The starting design was a 75-residue helical minibinder, modelled against an isochorismatase-like domain-containing protein from Actinomycetes.

Target sequence: MHALIVVDAQKGILSWSPAEVVDPFVADIRALANAFHQAQLPVVWVHATGLPAGEVDNPIPEPEQLPEDFAELDDRLPVEPSDIHIYKQRTWSAFTKSDLADQLRALGVDTVALVGGATGAGVESSARSAYDEGFNVLAVRDILHDPNPARHEHALTHDVPSFGKVVTAAELRERIAG

Starting binder sequence: GLTEEERRELMERVRAKIEELKEIVKAQLKKHPEVWMAIYYLNQMRYGLDPDVPDETIELFWRILNHMEEKLAAA

The binder's second helix supplied much of the interface. Its W36 lay against target L51, I60, E62, P63, L66 and F70, while its Y40, Y41 and Q44 reached a region including target W92, P147, N148 and R151. The third helix ran past target P18 and E20, and side chains from both helices surrounded target W16. Nothing was measured: the structures were predicted, and each effect came from comparing the computed interfaces.

Trial 1 made the binder replacements E34Q+Y47L. E34 had rested on target P67, and Y47 had hydrogen-bonded to target N58. Computed binding held level, and the starting design was kept. Q34 still met the proline, while L47 only grazed target N58 and N148, suggesting that the tyrosine's hydrogen bond contributed little.

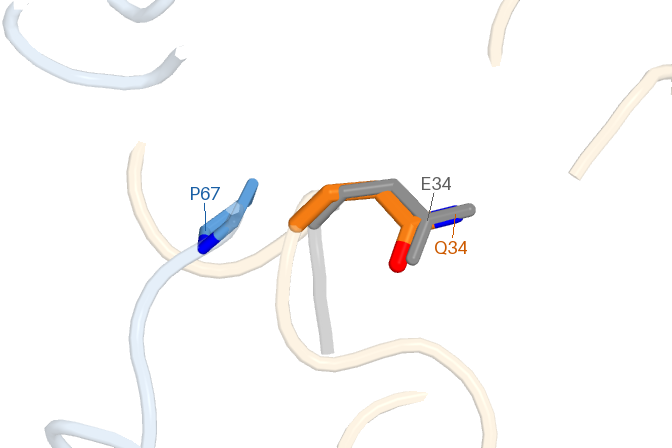
E34Q beside target P67, with the old side chain in gray, the new one in orange and the target in blue. Only one of the repeated predictions is pictured each time, with dashes for its possible hydrogen bonds; some don't hold up in repeat predictions, and the text doesn't count them.

Trial 2 combined L29A+E34F+Y40F. L29 had touched target P61 and E34 target P67; Y40 had lain against target I60 and W92 and hydrogen-bonded to target R151. The prediction was about even, and nothing was carried forward. A29 nearly lost contact, F34 added target W16, and F40 kept both packing partners without the hydrogen bond. The tyrosine hydroxyl appeared dispensable, though gains and losses could have cancelled.

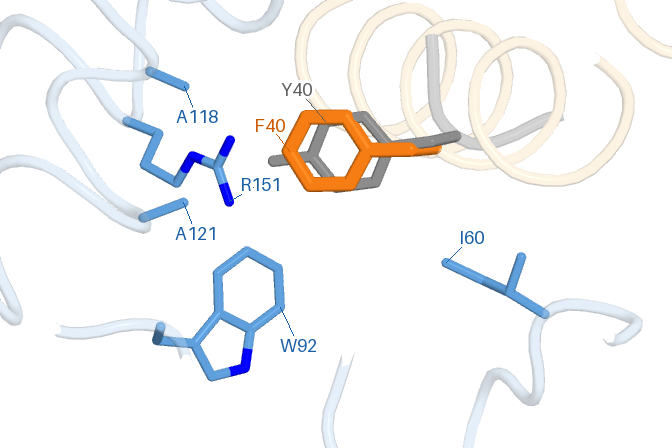
Y40F among target I60, W92, A118, A121 and R151.

Trial 3 introduced V35T+Y41N. V35 had touched target W16, and Y41 had contacted target I13, W16 and P147, with a hydrogen bond to the I13 backbone. Computed binding went up, making this the best design so far. T35 stayed on target W16, N41 only brushed target W16 and P147, and binder M37 gained target I13. The lost contacts did not explain the improvement; perhaps the bulky tyrosine had crowded the site, but neither replacement was tested alone.

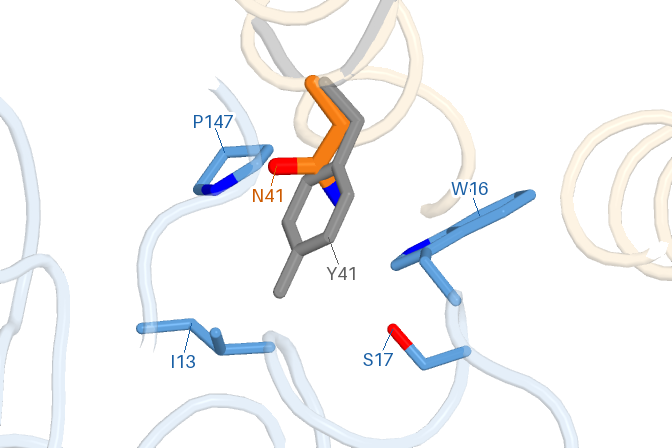
Y41N with target I13, W16, S17 and P147.

Trial 4 applied M45F+L60A to that design. M45 had rested on target P147, and L60 had only skimmed target E20 and V21. Computed binding went down sharply, and the pair was dropped. F45 kept target P147, A60 had no lasting contact, and binder M37 lost target I13 and W16. The leucine may have supported the binder's own helix packing, or the rigid ring at 45 may have fitted poorly.

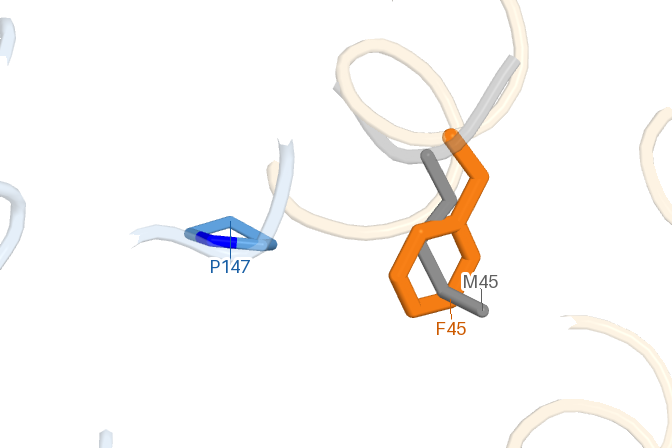
M45F next to target P147.

Trial 5 made G48T+T57F. Both old residues had been at the edge of contact, G48 with target N148, P149 and A150, and T57 with target P149. The variant came out far behind in the prediction and was set aside. T48 hydrogen-bonded to target N148 and F57 met target P149, A150 and E153, but binder M37, I39 and Q44 each lost a packing partner. Added bulk here probably shifted the second helix.

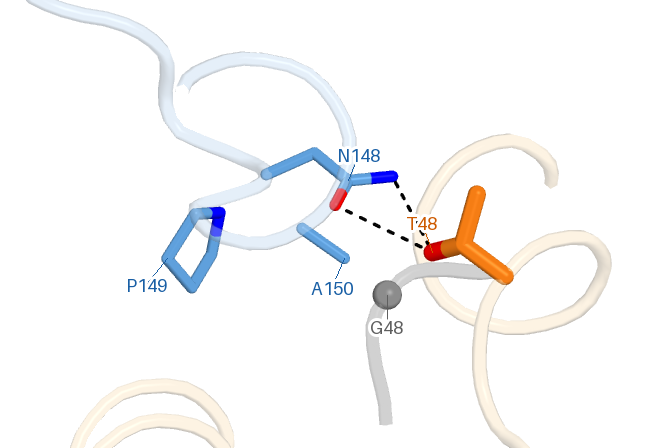
G48T near target N148, P149 and A150.

Trial 6 tested T35W+A38T+Q44M. T35 and A38 had flanked target W16, while Q44 had touched target P147 and hydrogen-bonded to target N148 and R151. Computed binding fell steeply, so none was kept. W35 and T38 both met target W16, the threonine with a hydrogen bond, but M44 lost the glutamine's polar links and binder W36 lost target F70. Either crowding around target W16 or the missing bonds at 44 could have been responsible.

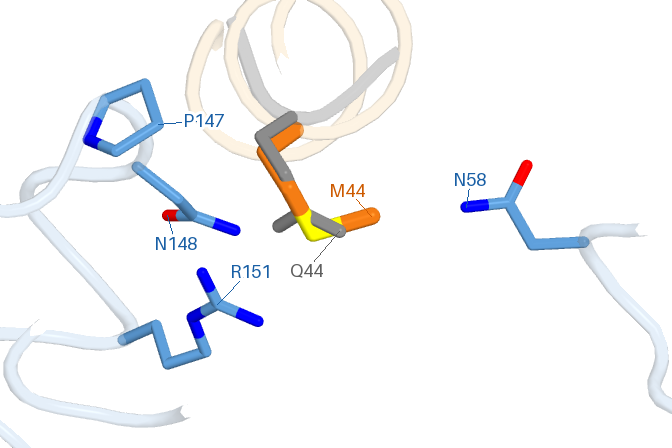
Q44M among target N58, P147, N148 and R151.

Trial 7 brought together E34D+Y40S+F61Y. E34 had contacted target P67, Y40 target I60, W92 and R151, and F61 target P149. This design came out behind in the prediction and was not retained. D34 kept its contact and Y61 hydrogen-bonded to the target P147 backbone, but S40 scarcely reached target I60. Since phenylalanine had been tolerated at 40, losing the ring was a plausible cause.

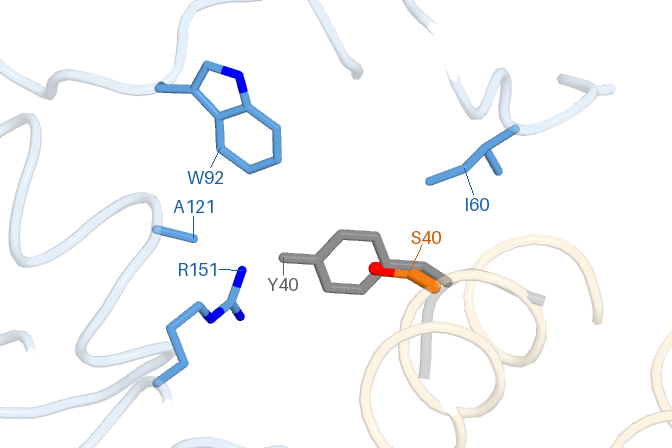
Y40S with target I60, W92, A121 and R151.

Trial 8 made P33L+A38L+L60F. P33 had sat on target P63 and A38 on target W16, with L60 lightly touching target E20 and V21. Computed binding went down by a large margin, and the set was discarded. L33 added target Q65, L38 stayed on target W16 and F60 met target V21, yet binder M37, I39 and Q44 lost contacts. The larger side chains may have unseated their neighbours.

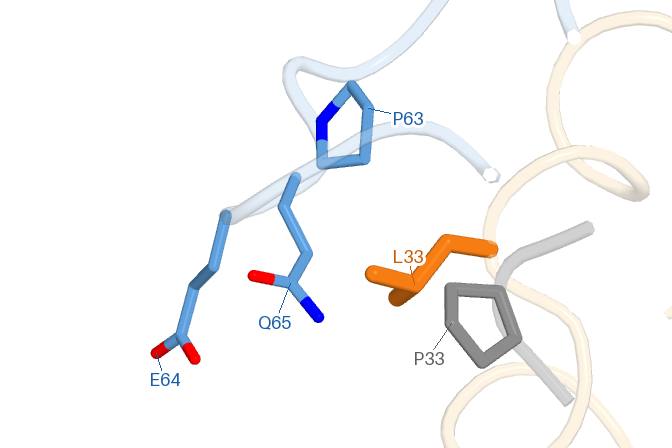
P33L beside target P63, E64 and Q65.

Trial 9 paired L29V+P33F, where the old residues had rested on target P61 and P63, respectively. The pair finished far behind the best design so far in the prediction. V29 kept its partner and F33 spread over target P63, L66 and P67, while binder W36 lost target P63. With alanine already tolerated at 29, suspicion fell on position 33, where proline may have set the start of the helix.

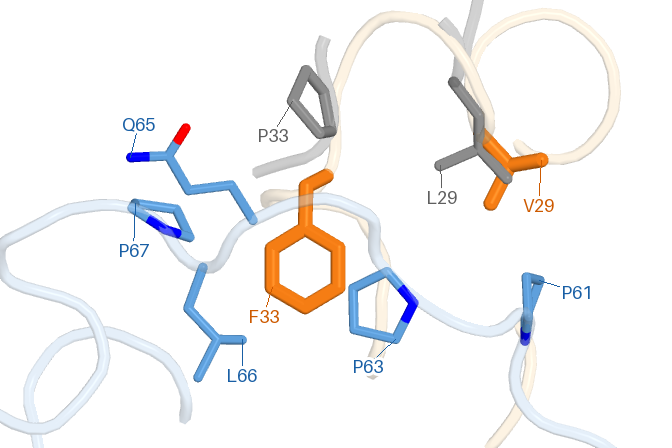
P33F and L29V along target P61, P63, Q65, L66 and P67.

Trial 10 introduced L29F+H67F+K71Q. L29 had touched target P61, and K71 target S15 and W16. H67 had covered target W16, S17 and P18 and hydrogen-bonded to the backbone of target S15 and S17. Computed binding was essentially unchanged, and the replacements were not adopted. F29 added target E62 and P63, Q71 kept only target W16, and F67 preserved the histidine's packing. A ring at 67 seemed sufficient without the hydrogen bonds.

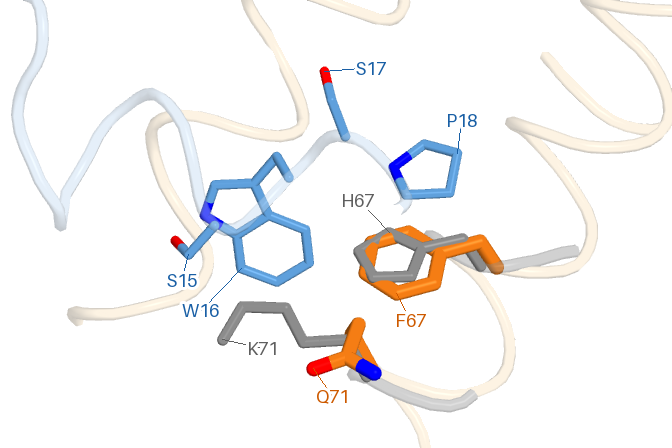
H67F and K71Q with target S15, W16, S17 and P18.

Trial 11 tested D50L+I64Y+H67T. D50, in a binder loop, had grazed target A150; I64 had met target P18, and H67 the target stretch from S15 to P18. Computed binding went down, leaving the best design so far in place. L50 remained marginal and Y64 added target S17, but T67 made no stable contact. This fitted a need for a ring at 67, although the larger residue at 64 could also have interfered.

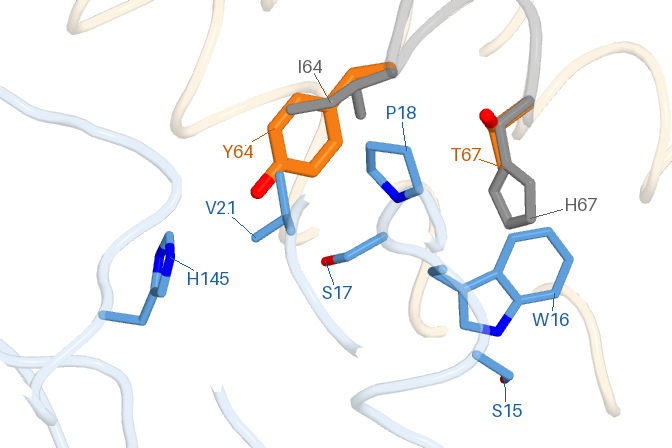
I64Y and H67T near target S15, W16, S17 and P18.

Trial 12 combined W36F+Q44E+H67F. W36 had spanned the target loop patch that included L51 and F70, Q44 had hydrogen-bonded to target N148 and R151, and H67 had lain along target S15 to P18. The prediction was roughly a tie, so the set was not kept. F36 gave up target I60 and E62, E44 formed a salt bridge with target R151 and hydrogen bonds to target N58 and N148, and F67 packed as before. The charge pairing may have offset the smaller ring at 36.

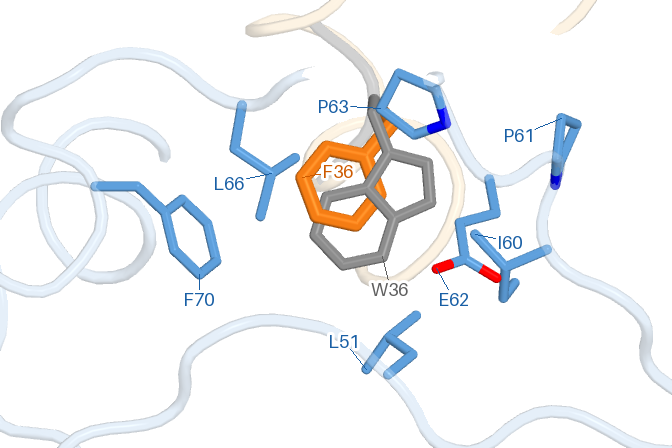
W36F among target L51, I60, E62, P63, L66 and F70.

Trial 13 made P33A+L60M+F61P. P33 had contacted target P63, L60 had skimmed target E20 and V21, and F61 had rested on target P149. The variant came out far behind in the prediction and was dropped. The binder could not be placed reliably, so no new contacts could be read. Proline lacks the backbone hydrogen that a helix uses for bonding, and at 61 it may have disrupted the third helix.

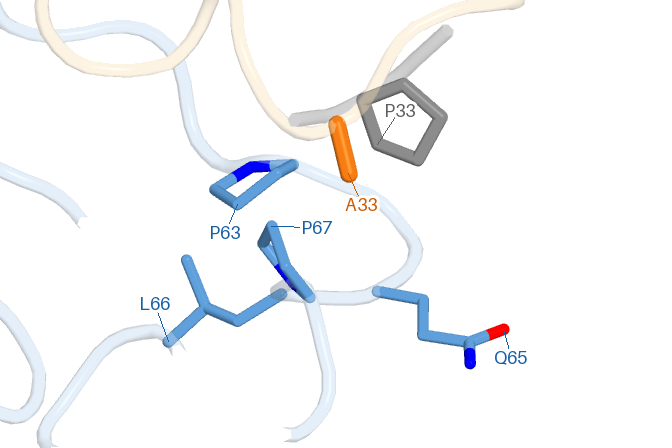
P33A with target P63, Q65, L66 and P67.

Trial 14 tested E34Q+M37F+N41I. E34 had touched target P67, M37 had met target I13, W16 and F70, and N41 had brushed target W16 and P147. The variant came out ahead in the prediction and became the best design so far. Q34 kept its contact, F37 lay against target I13 and F70, and I41 settled on target W16. E34Q had been part of a neutral pair in trial 1, so a better hydrophobic fit at 37, 41 or both was the likelier explanation.

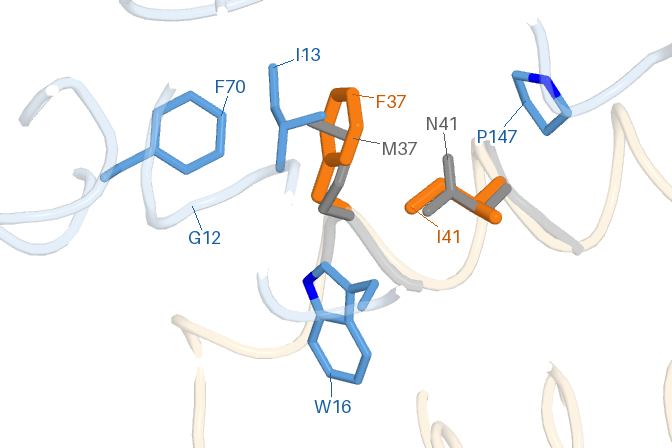
M37F and N41I among target G12, I13, W16, F70 and P147.

Trial 15 applied L29A+F37L+R63Y to the updated design. L29 had touched target P61, F37 had contacted target I13 and F70, and R63 had formed a salt bridge with target E20. Computed binding went down, and none was retained. A29 and L37 kept the same partners, while Y63 met target P18 and hydrogen-bonded to target E20. Losing the charge pair, or filling the site at 37 less fully, could have accounted for the decline.

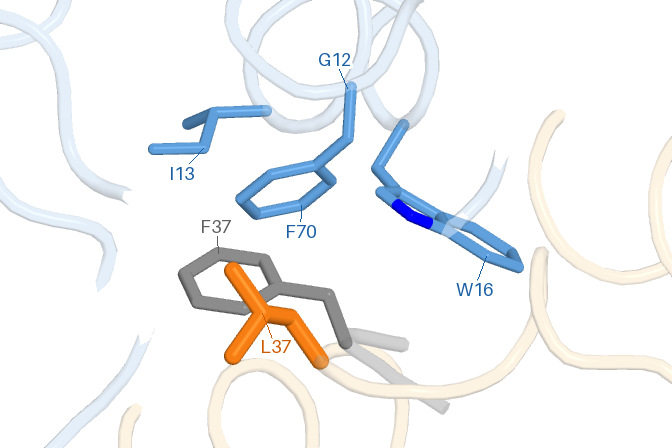
F37L near target G12, I13, W16 and F70.

Trial 16 paired M45W+L60N. M45 had made only glancing contact with target P147, as had L60 with target E20 and V21. Computed binding dropped heavily, and the pair was discarded. W45 lay on target P147 and hydrogen-bonded to its backbone, while N60 had no persistent contact. These contacts did not explain the loss; as in trial 4, the binder's internal packing may have suffered.

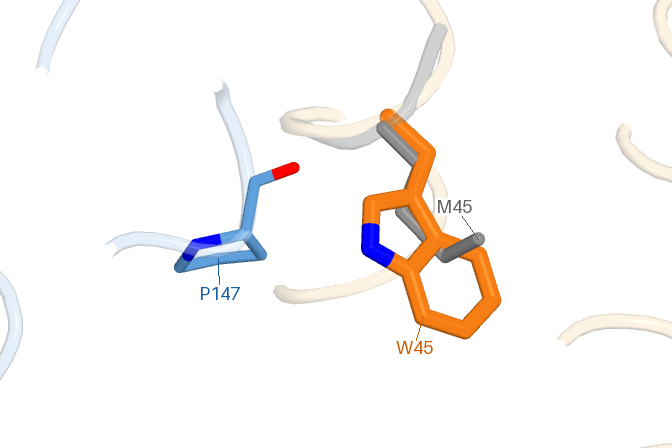
M45W beside target P147.

The best design overall came from trial 14. It carried E34Q+V35T+M37F+Y41I relative to the start, came out ahead of it in the prediction, and had a confidently modelled interface.

Final binder sequence: GLTEEERRELMERVRAKIEELKEIVKAQLKKHPQTWFAIYILNQMRYGLDPDVPDETIELFWRILNHMEEKLAAA

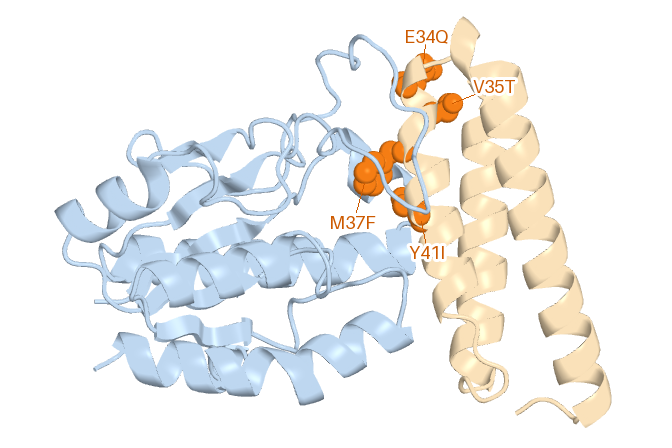
The final complex, with the target in pale blue, the binder in pale orange and the side chains that differ from the start as orange spheres.

For this target, the predictions favored a largely hydrophobic face on the binder's second helix. That meant an aromatic residue at 36 for the target patch of L51, P63, L66 and F70, phenylalanine at 37 against target I13 and F70, a ring at 40 against target I60 and W92, and something smaller than tyrosine at 41, with isoleucine in the best design. Small residues at binder 35 and 38 suited target W16. Glutamine or glutamate at 44 matched target N148 and R151, arginine at 63 paired with target E20, and histidine or phenylalanine at 67 covered target W16 to P18. Binder positions 29, 34 and 47 appeared more permissive.

The predictions disfavored designs that replaced binder P33 or L60, put a large ring at 45, added bulk at 48 and 57, or placed proline within the third helix. Because replacements always came in groups, each of these preferences remained an inference. Extra contacts from a larger side chain often accompanied lower computed binding when the second helix lost contacts elsewhere.